# Antibody Fv variants against a DUF1858 domain-containing protein

Target, a DUF1858 domain-containing protein: MKKPDSAKITKDTTLAEILKQPKLVDILAKYNLPCLNCPFAKMEMENLKIGRVCELYGINLEKLFKELNMAIKS

Starting Fv, numbered sequentially along each chain: VH: EVQLVQSGAEVKKPGSSVKVSCKASGYNFLIQIISWVRQAPGQGLEWMGEILALFDKAYYAQKFQGRVTITADESTSTAYMELSSLRSEDTAVYYCARSAFGMIDNTRYWGQGTLVTVSS VL: NFMLTQPHSVSESPGKTVTISCTRSSGSIGKDDVQWYQQRPGSAPTTVIYRNNKRPSGVPDRFSGSIDSSSNSASLTISGLKTEDEADYYCQSYGNEDYTVVFGGGTKLTVL

Folding the sequences together gives this model.
């Protein structure tokens, strides 16, 4: 039985986890995701889940997650 | 367009509390940082604190810690600032201001201010 | 925390250029974004510069912001001064250790 992909990006993946990988940061930039030097982002980044970010800013979840998960495999 | 509507002017006695409201209509309230800044007569701008409703998290200036409470009500798109144990030195215009959390354009927009006068 | 120090007042003639400084006492200016606010007498502040050097929509391009790391200061520059530019100007930035918002003491600009 194949091991589950524990690195898969889901709605519950935090922005902090994504920002650790430079390729994923570049993908976020393509989607005009937010300025990360904002004061609350610096202080609260651990609590900011990417699914919630997409919902708040009207970003296409399906398209973004497909790109993020493809980039993790490479 | 962006609108911030603050509650009206108030006259208070020393030792009482005041609660000023700031309705932030016309945009997504959850991603707005609502700041409270006061200005005593002839003085500069003094930051009191701010809140982001998304995290239900407020930060306060050390000077006001213990006297100020900032809250937000998503259902009414309204932020509140309550200042307790009022003194004559608290006489000021109290401004709310908003900026969009995480946006490239995070321009701060200001309410018209609420005059709070503390006199015996 | 740190202080943002502004001159108490500056003056200059219509049509000329003025620069208002904002010096940060500790930590590097501009790493935490700097904003500039204009406040005309009897009015609420309005933003003229955000994120060090950006203009909000509707702010004339004769307003510009800059950062000088060698003097650890931010500057607001107003060219082509007009009488309606007469106002108080405040710089503002952020502190990181215990999150805080810091305003400069303000600069009164007189245009004459």
């Amino acid at each position: 039985m194949k091991k589950p992909d524990s690195a898969k990006i889901t709605k519950d993946t935090t922005l902090a986890e994504i920002l650790k990988q430079p390729k994923l940061v570049d993908i976020l930039a393509k989607y005009n995701l937010p300025c990360l030097n904002c004061p609350f982002a610096k202080m609260e980044m651990e609590n900011l889940k990417i699914g919630r970010v997409c919902e708040l800013y009207g970003i296409n979840l399906e398209k973004l997650f497909k790109e993020l998960n493809m980039a993790i495999k490479s | 367009e962006v609108q911030l509507v603050q509650s009206g002017a108030e006259v208070k006695k020393p030792g009482s509390s005041v609660k000023v409201s700031c309705k932030a209509s016309g945009y997504n309230f959850l991603i707005q940082i609502i700041s409270w800044v006061r200005q005593a007569p002839g003085q500069g701008l003094e930051w009191m604190g701010e809140i982001l409703a998304l995290f239900d998290k407020a930060y306060y200036a050390q000077k006001f810690q213990g006297r100020v409470t900032i809250t937000a009500d998503e259902s009414t798109s309204t932020a509140y600032m309550e200042l307790s144990s009022l003194r004559s030195e608290d006489t000021a215009v109290y401004y709310c201001a908003r900026s969009a959390f995480g946006m490239i354009d995070n321009t701060r927009y200001w309410g018209q201010g609420t005059l709070v006068t503390v006199s015996s | 925390n740190f202080m943002l120090t502004q001159p108490h007042s500056v003056s200059e003639s219509p049509g000329k250029t003025v620069t208002i400084s904002c010096t940060r006492s500790s930590g590097s200016i501009g790493k935490d974004d700097v904003q500039w606010y204009q406040q005309r007498p009897g009015s609420a502040p309005t933003t003229v510069i955000y994120r060090n050097n950006k203009r909000p929509s509707g702010v004339p391009d004769r307003f510009s912001g800059s950062i000088d790391s060698s003097s650890n200061s931010a500057s607001l520059t107003i060219s082509g001064l007009k009488t309606e530019d007469e106002a108080d100007y405040y710089c503002q930035s952020y502190g990181n250790e215990d999150y805080t918002v810091v305003f400069g003491g303000g600069t009164k600009l007189t245009v004459l």

All structures and outcomes here are computed predictions, untested by experiment.

## H:I31Y/H:I33Y/H:F55W

This mutant enlarges three heavy-chain side chains (H: and L: mark the binder's chains, and target residues have no prefix). In the starting design, the first parent, H:I31 rests on L56 and Y57, H:I33 on F40, and H:F55 on E44 and L48. Carrying these edits, the modelled complex appears far less stable than the parent. No reliable pose emerges, and the larger rings may not fit.

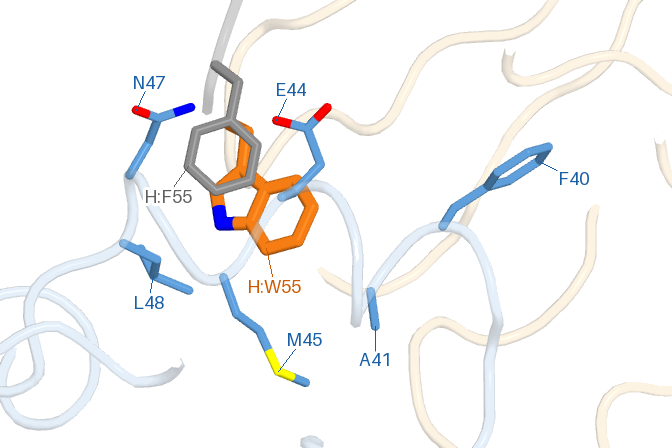
H:F55W beside F40, E44 and L48, with the old side chain gray, the new one orange and target residues blue. These views use one predicted model apiece and draw its polar contacts as dashes; a bond that most other predictions lack is treated as absent in the text.

## H:L30K/H:F101R/L:D32K

Basic residues replace H:L30, which touches L56, L:D32, which salt-bridges K42, and H:F101, which contacts F40 and A41 and hydrogen-bonds Y57 through its backbone. Judged against the parent, this mutant's predicted hold is looser. Its placement is uncertain, but lost hydrophobic packing and repulsion from K42 are both plausible causes.

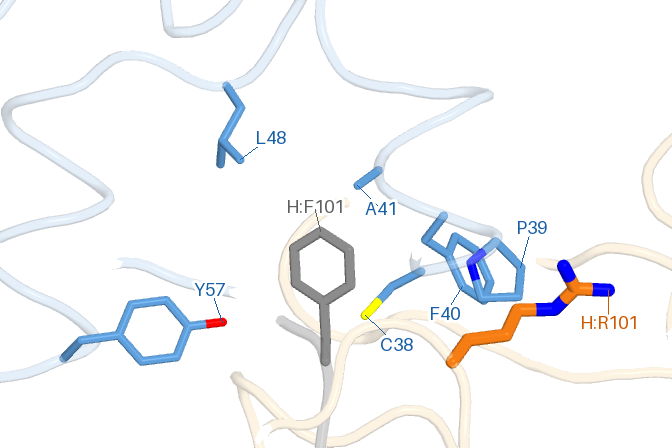
H:F101R laid onto the parent's pose, near F40, A41 and Y57.

## H:Y59L

H:Y59, in CDR-H2, lies against the helical residues F40 and M43. With leucine there, the complex is expected to form about as readily, so the parent stays. Leucine keeps both contacts, suggesting that the ring and hydroxyl are dispensable. H:K57 also reaches M43 and salt-bridges E44, and H:F101 meets C38, with no evident net benefit.

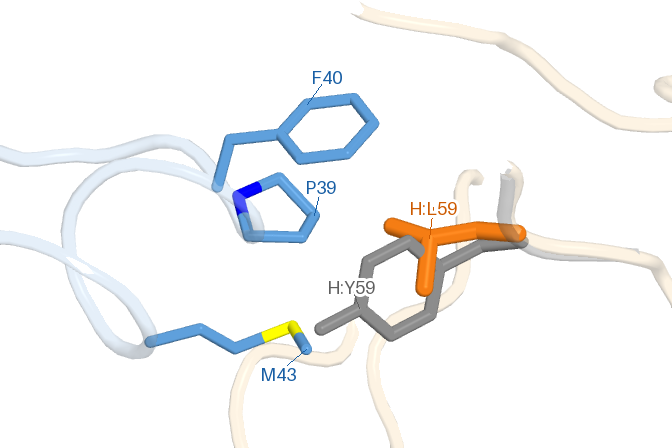
H:Y59L near P39, F40 and M43, with the parent laid onto the new pose.

## H:I31L/H:I33S/H:L54I

Isomer swaps reshape H:I31 and H:L54, both against L56, while serine replaces H:I33 at F40. With these edits, the predicted complex appears less stable than the parent. No dependable geometry results. Serine may leave F40 poorly covered, or the altered branching may fit L56 badly.

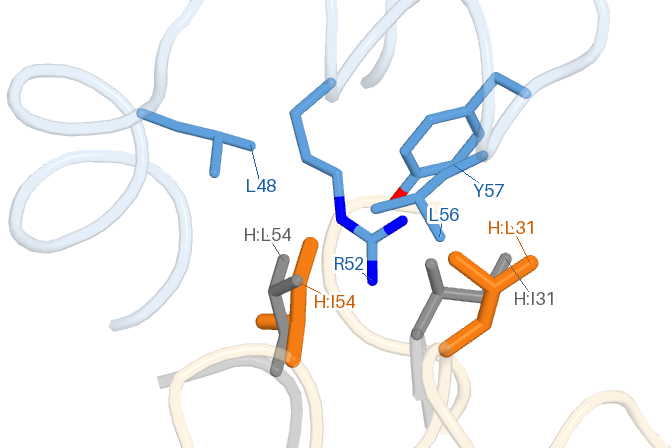
H:I31L and H:L54I near R52, L56 and Y57.

## H:L30F/H:L52M/L:Y94A

In the parent, H:L30 meets L56, H:L52 meets F40, and L:Y94 covers P39. The mutant's computed hold on the target is looser than the parent's. Its contacts are unresolved. Aromatic rings pack well against proline, so losing the tyrosine could matter, as could either leucine edit.

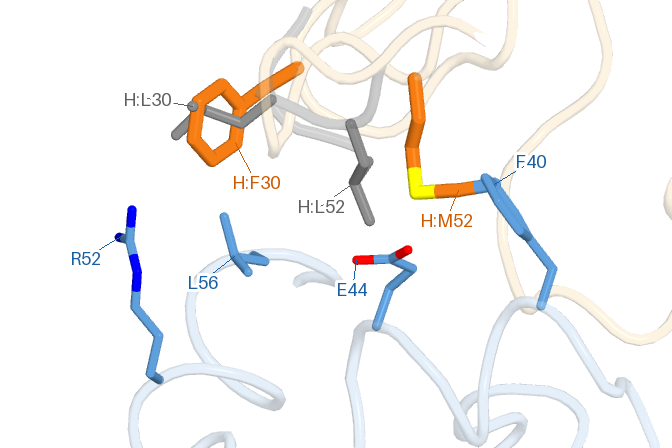
H:L30F and H:L52M with F40, E44, R52 and L56.

## H:I31V/H:I51W/L:D32W

Valine shortens H:I31 at L56 and Y57, while tryptophans replace H:I51, which grazes F40, and L:D32, the partner of K42. If the binder undergoes these edits, its complex is predicted to form less readily. Without a trustworthy pose, crowding and the missing salt bridge remain only possibilities.

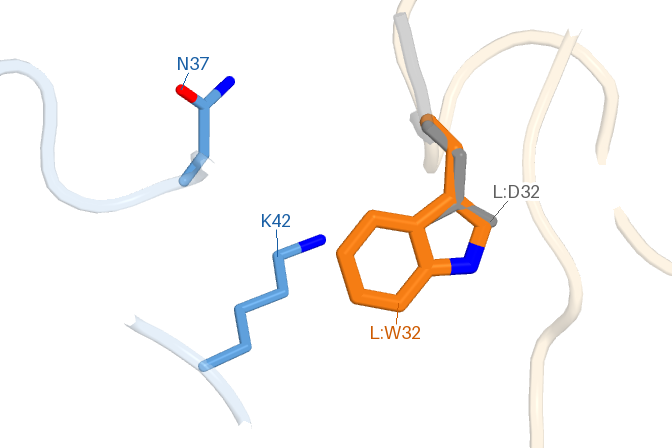
L:D32W laid onto the parent's pose, beside N37 and K42.

## H:F55L

Leucine replaces the CDR-H2 ring lying against E44 and L48. Carrying H:F55L, the modelled complex appears more stable, and this mutant becomes the parent. Leucine keeps both neighbours and adds N47. Elsewhere, H:K57 gains E44 and H:F101 gains C38, while H:E50 leaves F40 and H:N28 loses its hydrogen bond to the L56 backbone. A smaller side chain that is still hydrophobic may settle more easily here.

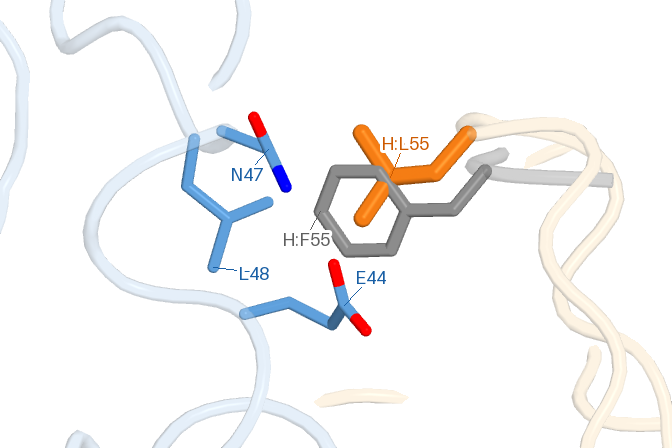
H:F55L among E44, N47 and L48.

## H:I51V/L:R51G/L:Y94K

H:I51 and L:R51 only brush F40 and C35, respectively, whereas L:Y94 sits against P39. Compared with the parent, this mutant has a looser predicted hold. Its binding mode is unclear. Lysine may cover proline poorly, and glycine could make CDR-L2 too flexible.

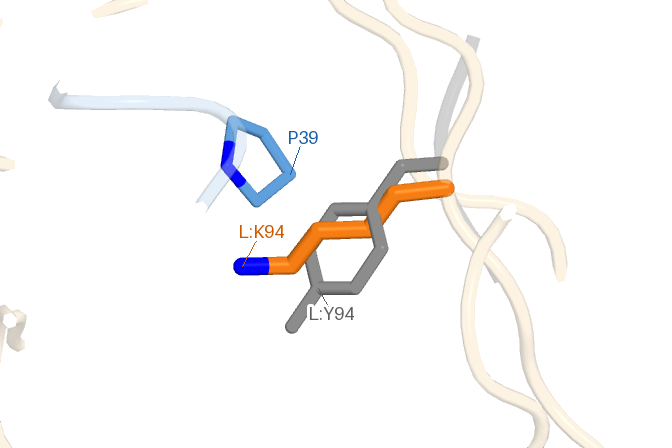
L:Y94K beside P39.

## H:N28Y/H:I33F/L:N96M

H:I33 contacts F40, while H:N28 skims L56 and L:N96 skims M43. With all three enlarged, the complex is expected to form far less readily. It takes no well-defined pose. One possibility is that the space beside F40 cannot accept another ring.

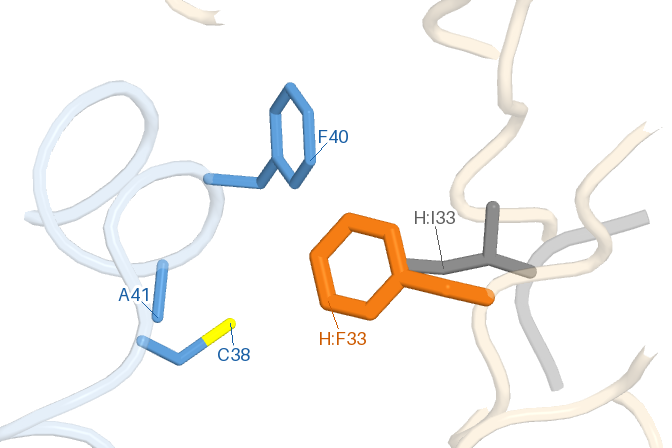
H:I33F near C38, F40 and A41.

## H:I33V/H:L55M/L:Y94F

These conservative edits affect H:I33 at F40, H:L55 at E44, N47 and L48, and L:Y94 at P39. Carrying them, the computed complex appears far less stable than the parent. No reliable contacts explain so large a drop, though it hints that exact shape matters as well as hydrophobicity.

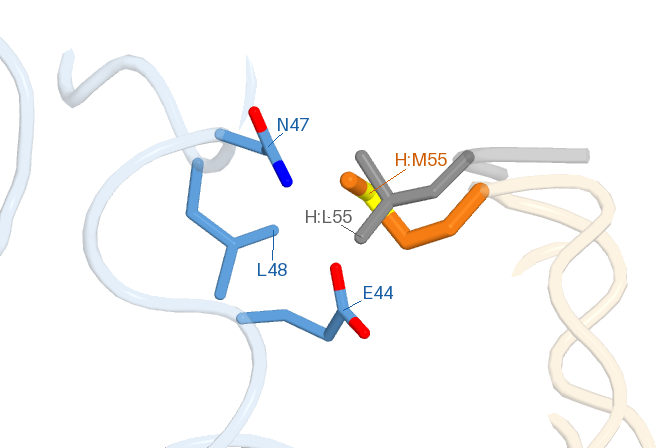
H:L55M beside E44, N47 and L48.

## H:L54D/H:F101T/L:R51L

In this parent, H:L54 lies on R52 and L56, H:F101 nestles among C38, F40, A41 and L48, and L:R51 scarcely reaches C35. Judged against it, the mutant's predicted hold is far looser. Its geometry is uncertain, but replacing two hydrophobic contact residues with short polar ones probably removes substantial packing.

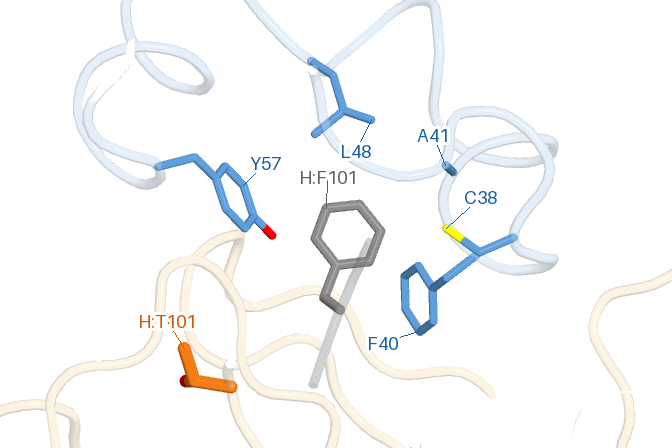
H:F101T laid onto the parent's pose, among C38, F40, A41, L48 and Y57.

## H:I31V/H:L52W/H:L54Y

H:I31 shrinks beside L56 and Y57, while aromatics replace H:L52 at F40 and H:L54 at R52 and L56. After these edits, the complex is predicted to form far less readily. No clear pose emerges. CDR-H2 may lack room for the rings, although the valine could also contribute.

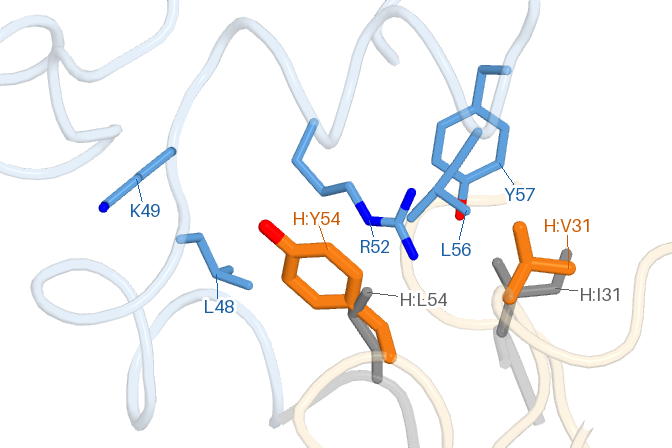
H:L54Y and H:I31V near R52, L56 and Y57.

## H:L55F/H:Y59L/H:A100I

H:L55, against E44, N47 and L48, reverts to phenylalanine. H:Y59 here touches F40, M43 and E44, hydrogen-bonding the last, and H:A100 in CDR-H3 has no persistent target contact. Carrying these edits, the modelled complex appears far more stable, and this mutant becomes the parent.

H:F55 meets E44, H:L59 covers F40 and M43, and H:I100 just grazes Y57. H:K57 trades packing on E44 for a salt bridge, and the H:N28 hydrogen bond and H:E50 contact return. H:L30 leaves L56, and H:L54 leaves R52.

Only H:A100I separates this design from the earlier H:Y59L mutant, which roughly matched the start, so isoleucine likely drives the gain. Its marginal contact does not explain why, but it may brace CDR-H3.

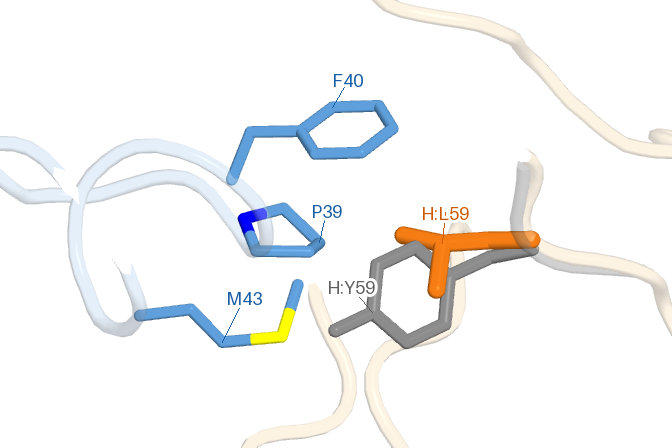
H:Y59L beside P39, F40 and M43, with the previous binder laid onto the new pose.

## H:F55N

A small polar amide replaces the ring resting on E44. Relative to the parent, this mutant's predicted hold is far looser. Asparagine still touches E44 and even hydrogen-bonds to it. H:L30 gains L56 and H:F101 gains C38, but L:Y94 loses C38 and L:N96 loses K42. Since leucine and phenylalanine both serve here, the hydrogen bond probably cannot repay the lost hydrophobic surface.

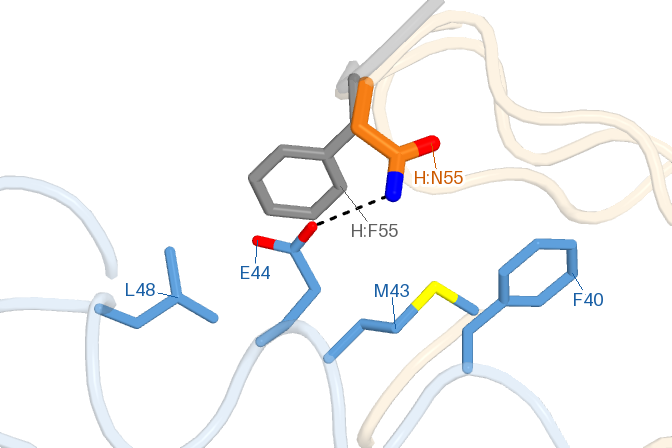
H:F55N with F40, M43, E44 and L48.

## H:D105E/L:D33F/L:G95D

H:D105 in CDR-H3 and L:D33 in CDR-L1 make backbone hydrogen bonds to the loop residues N32 and N37, respectively. L:D33 also leans on N37, while L:G95 has no lasting contact. With these edits, the complex is expected to form more readily, and all three are kept.

Both hydrogen bonds persist. H:E105 adds packing against N32, L:F33 spans C35 and N37, and L:D95 remains without a steady partner. H:L30 regains L56, and L:N96 reaches C38. Fuller coverage of the target loop may explain the gain, though no edit is isolated.

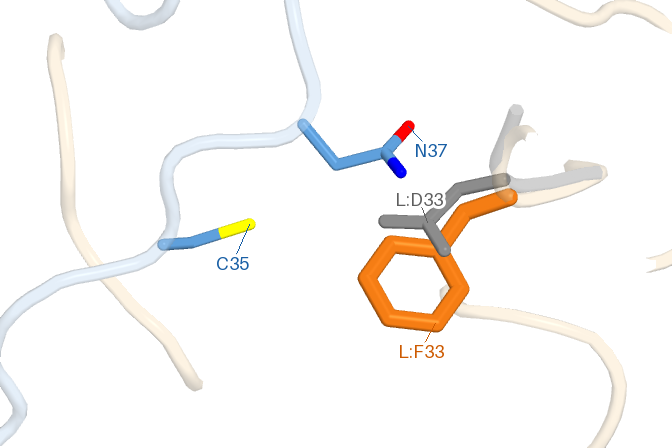
L:D33F beside C35 and N37.

## H:Y59L/H:A100I/H:D105E/L:D33F/L:G95D

The best design overall carries these five edits and has a well-defined modelled interface. It is predicted to bind far better than the start.

Its sequence: VH: EVQLVQSGAEVKKPGSSVKVSCKASGYNFLIQIISWVRQAPGQGLEWMGEILALFDKALYAQKFQGRVTITADESTSTAYMELSSLRSEDTAVYYCARSIFGMIENTRYWGQGTLVTVSS VL: NFMLTQPHSVSESPGKTVTISCTRSSGSIGKDFVQWYQQRPGSAPTTVIYRNNKRPSGVPDRFSGSIDSSSNSASLTISGLKTEDEADYYCQSYDNEDYTVVFGGGTKLTVL

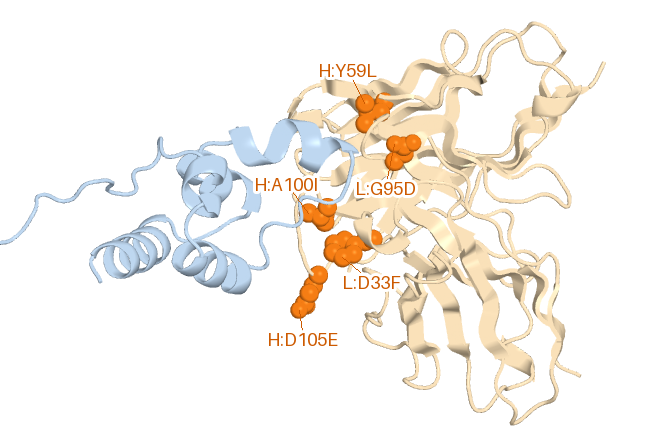
The final complex, with the target pale blue, the binder pale orange and side chains that differ from the start as orange spheres.

The predictions favor closely fitted hydrophobic side chains against the target's helices. H:I33, H:L52, H:L59 and H:F101 surround F40, while H:L30, H:I31 and H:L54 cover L56. Position H:59 accepts leucine or tyrosine, and H:55 suits leucine or phenylalanine, beside the salt bridge from H:K57 to E44. Isoleucine is favored over alanine at H:100.

Along the target loop, the favored design combines backbone hydrogen bonds from H:G102, H:I104, H:E105, L:K31 and L:F33 with packing by H:I104 and L:F33. The rings of L:Y94 and L:Y99 cover neighbouring P39.

The clearest thing to avoid is asparagine at H:55. The predictions also disfavor combinations that enlarge, trim or add polarity to the hydrophobic contacts at H:31, H:33, H:52, H:54 and H:101, or that replace L:D32 or L:Y94, though those edits come only in groups and their individual costs are unknown.